# Substitutions in a nanobody against a Gag P30 domain-containing protein

The target was the core shell protein Gag P30 domain-containing protein of Chiloscyllium punctatum: MVILGIKEAAPRSQNFVKSFEVRQEKDETPSAFLKRLKEATRKYSGMDPDNPLAEGLLKVQFVTKSWPDIQKKLQKLDGWSERQMEELLREAQKVYVKRED

The starting nanobody, numbered sequentially along its chain, was: EVQLVESGGGLVRAGGSLRLSCAASLRTSDLRIILMGWFRQDPGKEREFVAAILWTGGVTSYPDSVKGRFTISKDNARNAVYLQMNNLKPEDTAVYYCAVFVLNLRIIEAGVYWGQGTQVTVSS

Predicted structure:
């Protein structure tokens, strides 16, 4: 039964603060974390996460809500807020993979 | 801490215009504005995104319901945003809230702050 998807009409902005409560979880890869952030952005802010303005917001959330060691790596990148999300994700993955080794 | 002061709401007839203003006061030098925007809430409904502008570069975003009628602009020197609302419709009646999205550079944390809201009423 697929029909209930439409009952959650247009994106909601109630509890916009909730999108800032999403943090990288134990054992969560940076890619999976970014996916959850995009889902939270759509759900709580009402913005399409692929929108350029939403991307700027997502970069800040991705850097600030990652694990401390990933956060430290990313915040040291000169001009990190102006880098492409793909680059930030790549750098985060490097830290993630190193931890598992 | 951030304090937002909104103004410019009121009662207007359909087809009319209003301009909302919002100024942010940042209490510490550790805060950086990432974006500012406007949301609105009808009585009995959920808060709806209306307009936002990225603080650096000035990229804007609007939902289809207001695109072409509403324009957001900013004044970086005053930490202020403005919402020009043209061709207003009764459906635009709502409390309009200013929001600012900030990054705290000291603790590397992001947050959102809301204004008190300003009533916009569009009569037919």
């Amino acid at each position: 039964m697929v029909i209930l998807g439409i009952k959650e009409a247009a994106p909601r902005s109630q509890n916009f603060v909730k999108s800032f409560e999403v943090r990288q979880e134990k054992d969560e890869t940076p890619s999976a974390f970014l996916k959850r952030l995009k889902e939270a952005t759509r759900k709580y802010s009402g913005m399409d996460p692929d929108n350029p303005l939403a991307e700027g917001l997502l970069k800040v959330q991705f850097v600030t809500k990652s694990w401390p060691d990933i956060q430290k790596k990313l915040q040291k990148l000169d001009g990190w807020s102006e880098r492409q999300m793909e680059e930030l994700l790549r750098e985060a993955q490097k830290v993630y993979v190193k931890r598992e080794d | 801490e951030v304090q937002l002061v909104e103004s410019g709401g009121g009662l207007v007839r359909a087809g009319g215009s209003l301009r909302l203003s919002c100024a942010a006061s940042l209490r510490t030098s550790d805060l950086r504005i990432i974006l500012m925007g406007w949301f609105r809430q009808d009585p009995g409904k959920e808060r709806e995104f209306v307009a936002a502008i990225l603080w650096t570069g000035g990229v804007t975003s609007y939902p289809d319901s207001v695109k072409g009628r509403f324009t957001i602009s900013k004044d970086n020197a005053r930490n202020a945003v403005y919402l020009q609302m043209n061709n207003l419709k009764p459906e635009d009646t709502a409390v309009y809230y200013c929001a600012v999205f900030v990054l705290n550079l000291r603790i590397i944390e992001a947050g959102v702050y809301w204004g008190q809201g300003t009533q916009v009423t569009v009569s037919s």

All structures and binding effects described here came from calculation, and none from measurement.

Trial 1. Leu35Trp, Ile53Asn and Leu103Tyr were together predicted to bind worse than the starting nanobody, which remained the working design. Binder Leu35 in CDR1 had rested against target Leu53 and Leu57, Ile53 in CDR2 had grazed target Leu53, and Leu103 in CDR3 had met target Trp80. The variant could not be placed reliably, so crowding by the new rings was only a possible explanation.

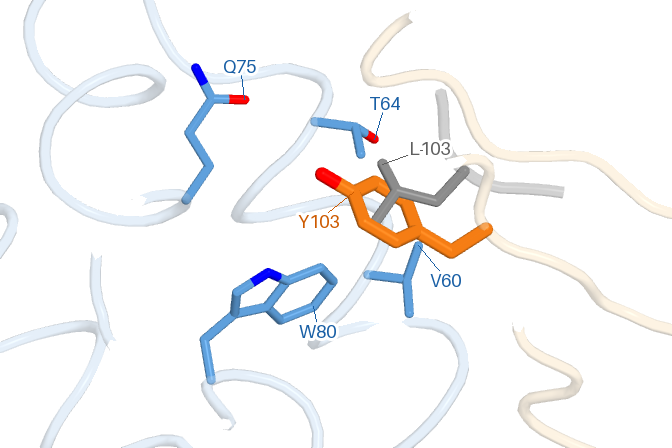
Leu103Tyr with target Val60, Thr64, Gln75 and Trp80, the old side chain in gray, the new one in orange and target residues in blue. The close-ups each come from a single predicted structure, whose polar contacts are dashed; the text follows the consensus of the predictions, so the two can differ.

Trial 2. Ala52Leu with Gly111Ser was predicted to be neutral and was not kept. In CDR2, Leu52 reached target Phe16 and Met47 as well as the Leu53 that alanine had touched. In CDR3, Ser111 lost glycine's faint contact with target Phe20. The added hydrophobic contact brought the pair no net advantage.

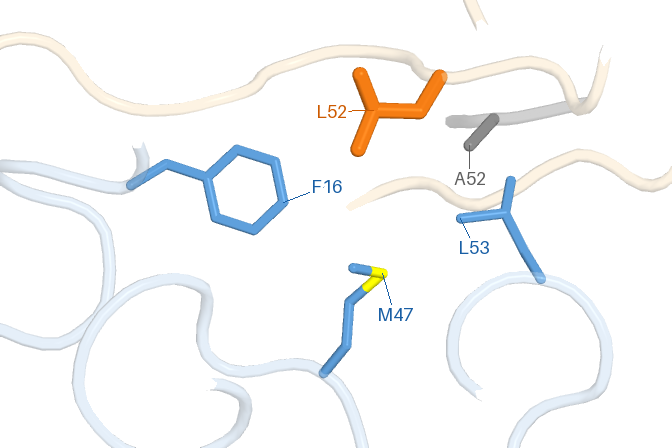
Ala52Leu with target Phe16, Met47 and Leu53.

Trial 3. The calculation disfavored Leu35Val, Leu54Glu and Glu109Gln, and no dependable complex emerged. Valine shortened a side chain that had met target Leu53 and Leu57, while glutamate put a charge in CDR2 near that same Leu53. Glutamine removed the charge behind CDR3's salt bridges to target Arg23 and Lys65. Any of these might have contributed.

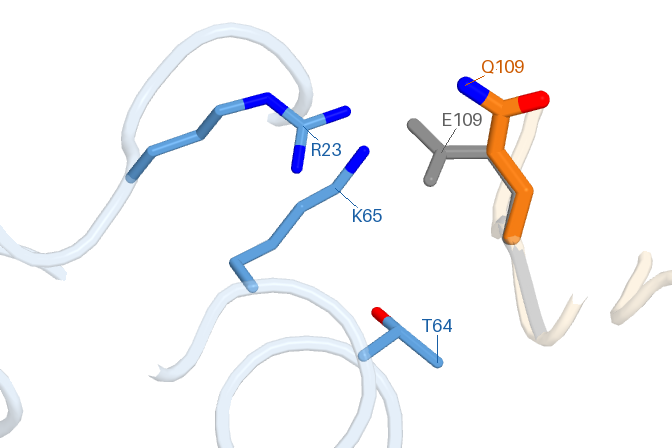
Glu109Gln with target Arg23, Thr64 and Lys65, the variant overlaid on the earlier design's pose.

Trial 4. With Leu54Val, Phe101Val and Ile108Leu, the nanobody was less likely to bind, by the model, and its position was uncertain. Binder Leu54 had only brushed target Leu53, but in CDR3 Phe101 had lain against target Phe16 and Phe20, and Ile108 against Thr64, Gln71 and Gln75. Losing the ring was a plausible cost, since valine offers much less surface to aromatic neighbors.

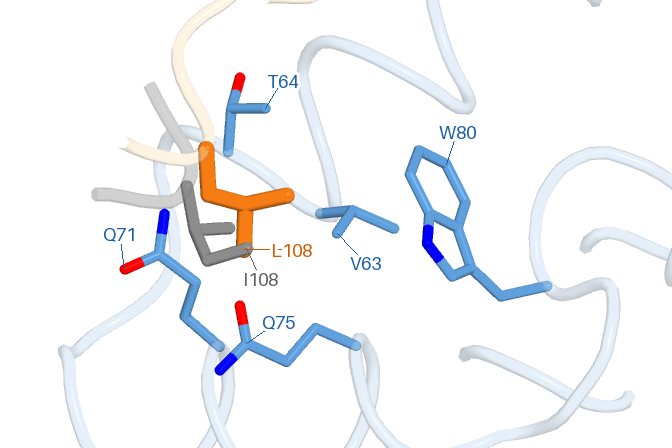
Ile108Leu with target Val63, Thr64, Gln71, Gln75 and Trp80.

Trial 5. Leu35Gly and Phe101Gln weakened the modelled interaction and left no trustworthy arrangement to inspect. Glycine removed the side chain facing target Leu53 and Leu57, and glutamine offered a polar amide to target Phe16 and Phe20. The pair probably left this oily surface poorly covered.

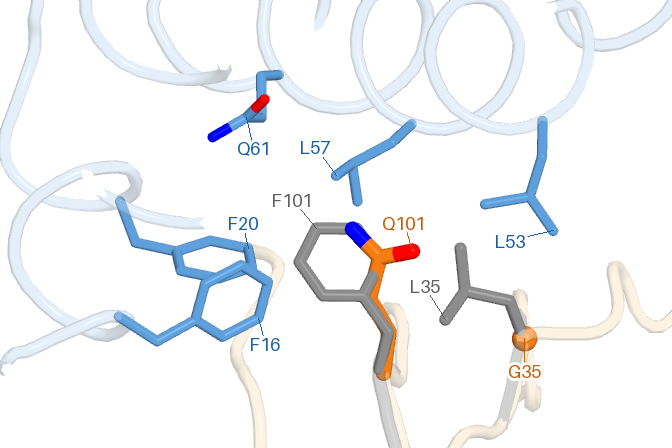
Phe101Gln and Leu35Gly with target Phe16, Phe20, Leu53, Leu57 and Gln61, the variant overlaid on the earlier design's pose.

Trial 6. Leu54Ile, Glu109Ser and Ala110Leu left predicted binding about the same and were set aside. Ser109 gave up both salt bridges, but the nanobody shifted. Ile54 met target Met47 and Ala54, Leu110 added target Val60 to its Phe20 contact, and binder Leu35 and Phe49 reached target Phe16. New hydrophobic contacts may have offset the lost charge pairing.

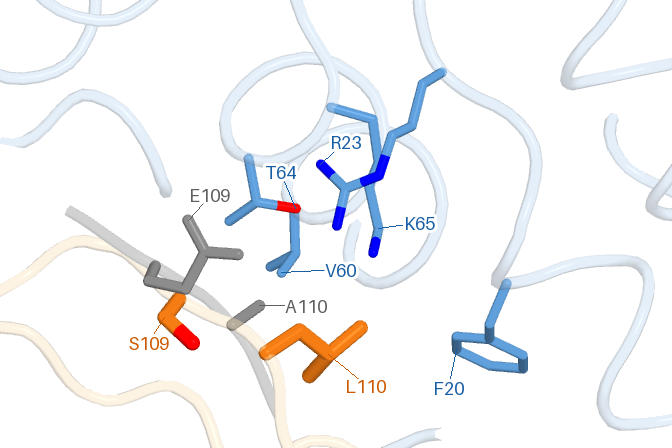
Ala110Leu and Glu109Ser with target Phe20, Arg23, Val60, Thr64 and Lys65.

Trial 7. Val59Met, Ser61Met and Glu109Gln were predicted to be deleterious. In CDR2, Val59 had skimmed target Pro52 and Leu53, and Ser61 had formed a hydrogen bond with target Asn51. Methionine lacks serine's hydroxyl, and glutamine could not preserve the salt bridges of Glu109. Without a credible model of the complex, these costs remained conjecture.

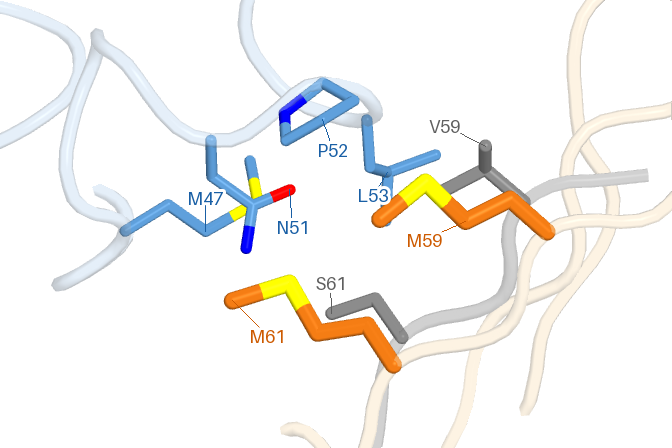
Ser61Met and Val59Met with target Met47, Asn51, Pro52 and Leu53.

Trial 8. Phe101Trp, Ile108Glu and Val112Ile, all in CDR3, made binding less likely in the model, which found no convincing placement. The substitutions at 101 and 112 added bulk on either side of target Phe20, where Phe101 had also touched target Phe16 and Val112 had touched Val17. Glu108 brought a charge to a site beside uncharged target Thr64, Gln71 and Gln75. Either crowding or that charge could have been responsible.

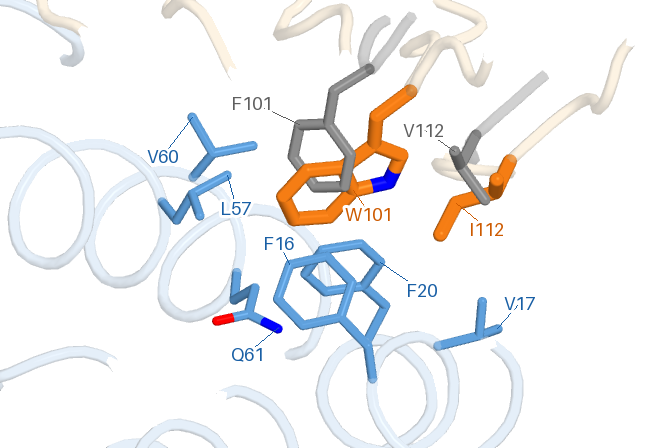
Phe101Trp and Val112Ile with target Phe16, Val17, Phe20, Leu57, Val60 and Gln61.

Trial 9. The combination of Ile34Asp, Ile108Asn and Glu109Gln was disfavored by the calculation, and its binding geometry was unresolved. Ile34 in CDR1 had covered target Val60, a poor partner for aspartate, which is costly to remove from water. Asn108 also gave up hydrophobic surface near target Gln71 and Gln75, and Gln109 lacked the charge for salt bridges.

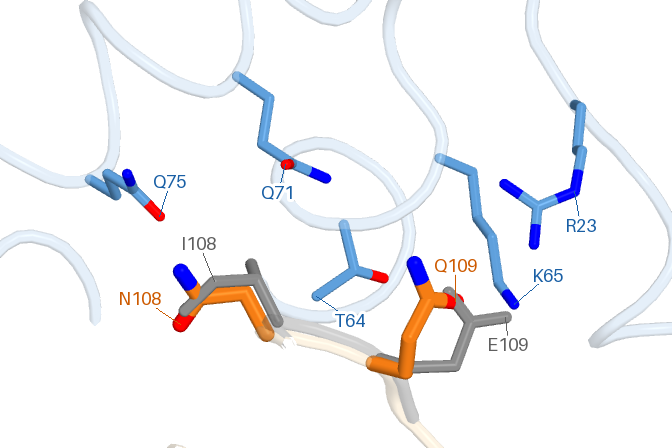
Ile108Asn and Glu109Gln with target Arg23, Thr64, Lys65, Gln71 and Gln75, the variant overlaid on the earlier design's pose.

Trial 10. Glu109Asp with Ala110Ser was predicted to bind better and became the working design. The shorter acid kept the salt bridges to target Arg23 and Lys65. Where alanine had touched target Phe20, Ser110 lay against target Thr64, formed a hydrogen bond with it and made a backbone hydrogen bond to Lys65. Framework Trp114 also gained target Val17. The new polar bonds were a plausible source of the gain, although neither substitution was tried alone.

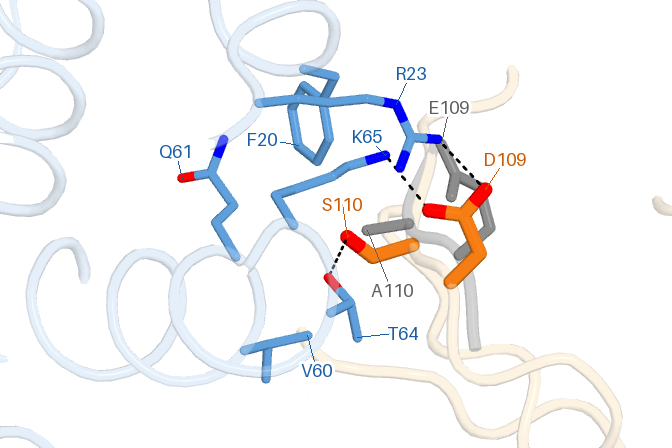
Ala110Ser and Glu109Asp with target Phe20, Arg23, Val60, Gln61, Thr64 and Lys65.

Trial 11. Phe101Tyr, Leu103Tyr and Val112Pro were predicted to bind far worse, with no reliable complex. Binder Phe101 had contacted target Phe16, Phe20 and Leu57, Leu103 had contacted Val60 and Trp80, and Val112 had contacted Val17 and Phe20. Proline might have distorted CDR3, or a new tyrosine might have fitted badly, but the effects could not be separated.

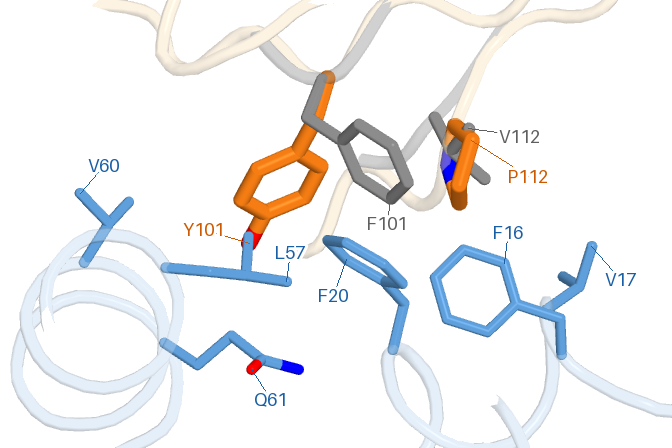
Phe101Tyr and Val112Pro with target Phe16, Val17, Phe20, Leu57, Val60 and Gln61, the variant overlaid on the earlier design's pose.

Trial 12. The modelled interaction got weaker with Phe101Leu and Asp109Tyr. Leu101 kept target Phe20 and Leu57 but lost Phe16, while Tyr109 traded both salt bridges for a glancing contact with target Thr64. The nanobody moved, and the backbone hydrogen bonds from binder Ile108 to target Gln71 and from Ser110 to Lys65 disappeared, suggesting a loosened CDR3.

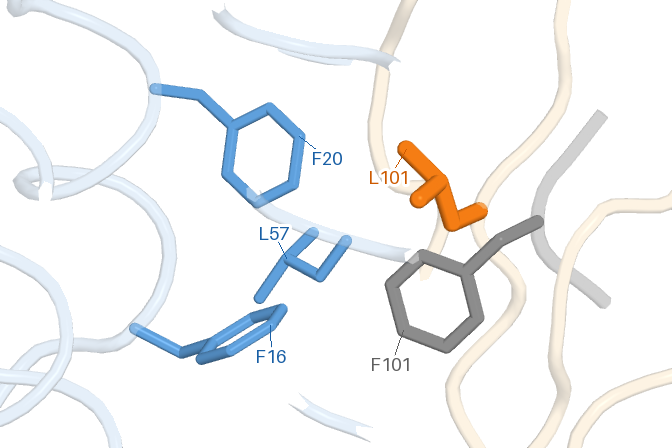
Phe101Leu with target Phe16, Phe20 and Leu57.

Trial 13. Leu35Ala, Ile108Leu and Asp109Thr were neutral in the calculation and were not adopted. Ala35 only brushed target Leu57, and Thr109 formed no salt bridges. However, Leu108 kept the contacts with target Gln71 and Gln75 and added Thr64, while binder Phe101 gained target Val60. The salt bridges thus appeared dispensable in some combinations.

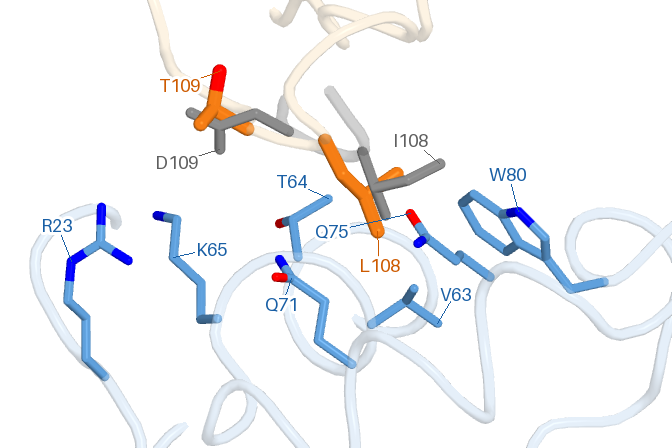
Ile108Leu and Asp109Thr with target Arg23, Val63, Thr64, Lys65, Gln71, Gln75 and Trp80.

Trial 14. Val59Pro, Ile107Arg and Val112Leu were predicted to be beneficial and were carried into the working design. Pro59 kept valine's contacts with target Pro52 and Leu53. Arg107 in CDR3 grazed target Gln71, where isoleucine had no lasting contact, and Leu112 kept target Phe20 but lost Val17. As the nanobody shifted, Phe101 gained target Val60 and Gln61, while Asp109 lost target Arg23. A better seated ring may have helped, though the mixed contact changes did not clearly explain the gain.

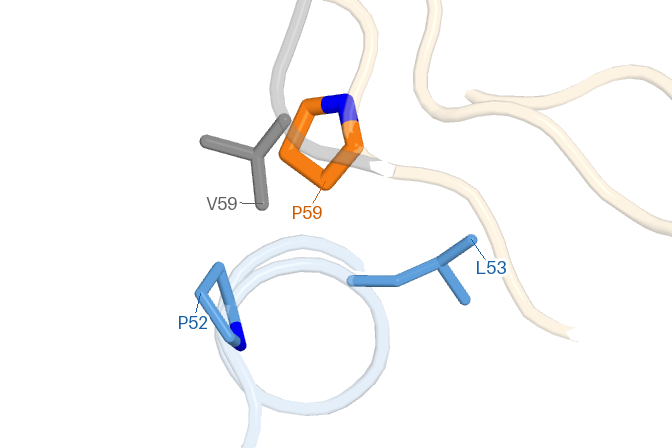
Val59Pro with target Pro52 and Leu53.

Trial 15. The calculation favored Leu35Ala, Phe101Tyr and Leu105Thr, and all three joined the working design. Tyr101 touched the same target residues as phenylalanine had: Phe20, Leu57, Val60 and Gln61. Ala35 exchanged contact with target Leu53 for a light touch on Leu57, and position 105 in CDR3 had no stable target contact before or after. The contacts did not account for the improvement.

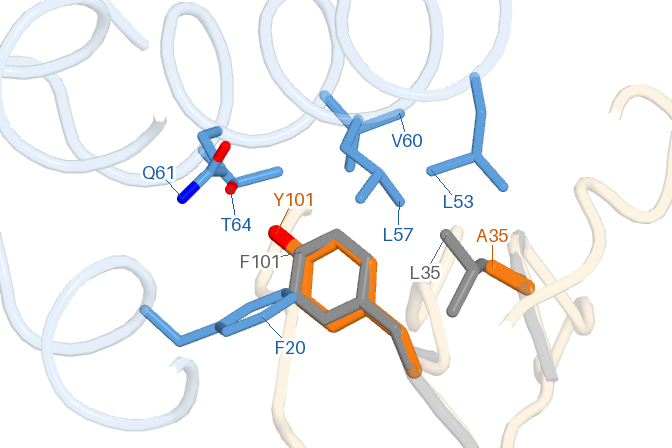
Phe101Tyr and Leu35Ala with target Phe20, Leu53, Leu57, Val60, Gln61 and Thr64.

Trial 16. Ile53Leu, Tyr101Trp and Asp109Ser made the nanobody much less likely to bind, by the model. Binder position 53 still only skimmed target Leu53. In a displaced complex, Trp101 touched target Phe16 and Phe20 but lost Leu57, Val60 and Gln61. Target Lys65 lost both its salt bridge to position 109 and its hydrogen bond to the Ser110 backbone. The larger ring may have unseated the loop.

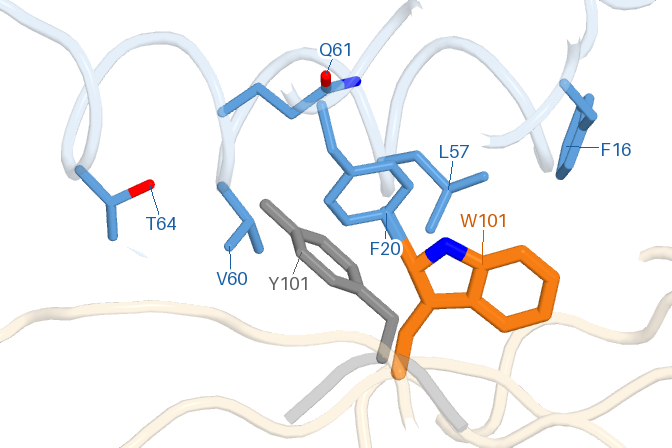
Tyr101Trp with target Phe16, Phe20, Leu57, Val60, Gln61 and Thr64.

Trial 17. With Leu54Ile, Pro59Ala and Tyr101Trp, the modelled interaction became much weaker. Ile54 kept target Leu53 but lost Gly56, and Ala59 let go of target Pro52 and Leu53. The nanobody shifted again, and Trp101 lost target Val60 and Gln61. The decline came even though Asp109 regained target Arg23, adding to the suspicion that tryptophan was too large here.

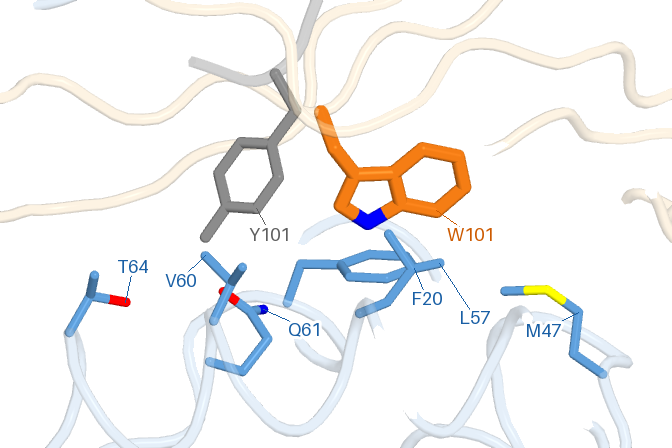
Tyr101Trp with target Phe20, Met47, Leu57, Val60, Gln61 and Thr64.

Trial 18. Ile34Val, Tyr101Phe and Ile108Leu made no clear difference to predicted binding, so the working design stayed. Val34 still covered target Val60, Phe101 kept the ring's partners, and Leu108 retained target Gln75 and the backbone hydrogen bond to Gln71. These conservative exchanges suggested that the tyrosine hydroxyl was not essential.

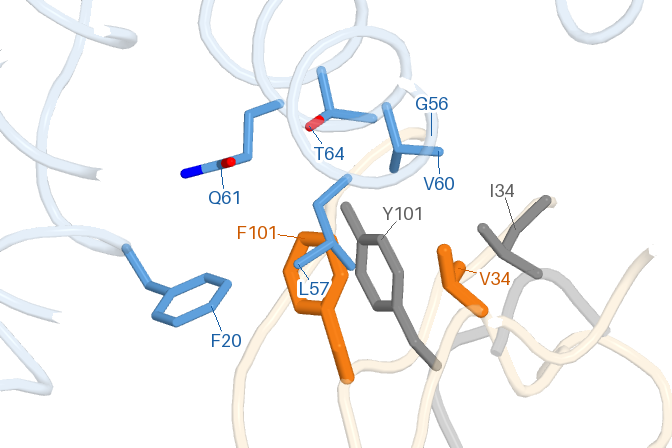
Tyr101Phe and Ile34Val with target Phe20, Gly56, Leu57, Val60, Gln61 and Thr64.

The best design came from trial 15 and was predicted to bind far better than the start, with a confidently modelled interface. It carried Leu35Ala, Val59Pro, Phe101Tyr, Leu105Thr, Ile107Arg, Glu109Asp, Ala110Ser and Val112Leu.

Its sequence was: EVQLVESGGGLVRAGGSLRLSCAASLRTSDLRIIAMGWFRQDPGKEREFVAAILWTGGPTSYPDSVKGRFTISKDNARNAVYLQMNNLKPEDTAVYYCAVYVLNTRRIDSGLYWGQGTQVTVSS

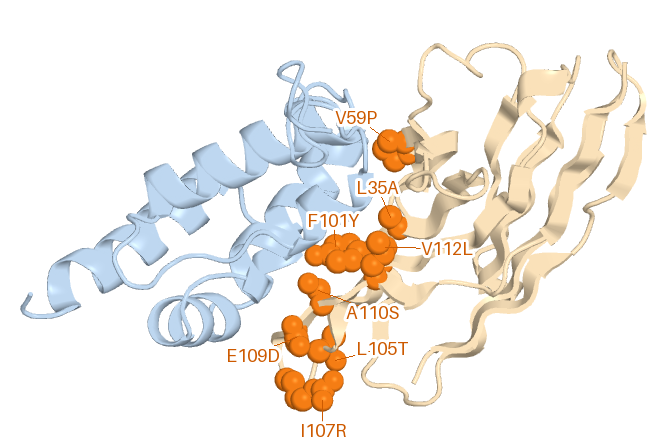
The whole final complex, with the target in pale blue, the binder in pale orange and side chains that differ from the start as orange spheres.

The predictions favored a binder that covered the target's hydrophobic helical surface, chiefly with CDR3. Binder position 101 suited tyrosine or phenylalanine, lying against target Phe20, Leu57, Val60 and Gln61. Around it, aliphatic residues served at 34 against target Val60, at 103 against Trp80, at 108 against Gln71 and Gln75, and at 112 against Val17 and Phe20. Binder Leu54 and Pro59 covered target Leu53, while framework Phe39 and Phe49 met target Phe16 and Trp114 met Val17. Position 35 could be as small as alanine.

At the polar edge, the calculation favored Asp109 with Ser110, engaging target Lys65 and Thr64, although the acid could sometimes be lost without a net penalty. The predictions argued against tryptophan or nonaromatic residues at 101, tyrosine at 103, proline at 112, and charged or polar residues at 34, 54 and 108. Each of these appeared only alongside other substitutions, so the warnings remained inferences.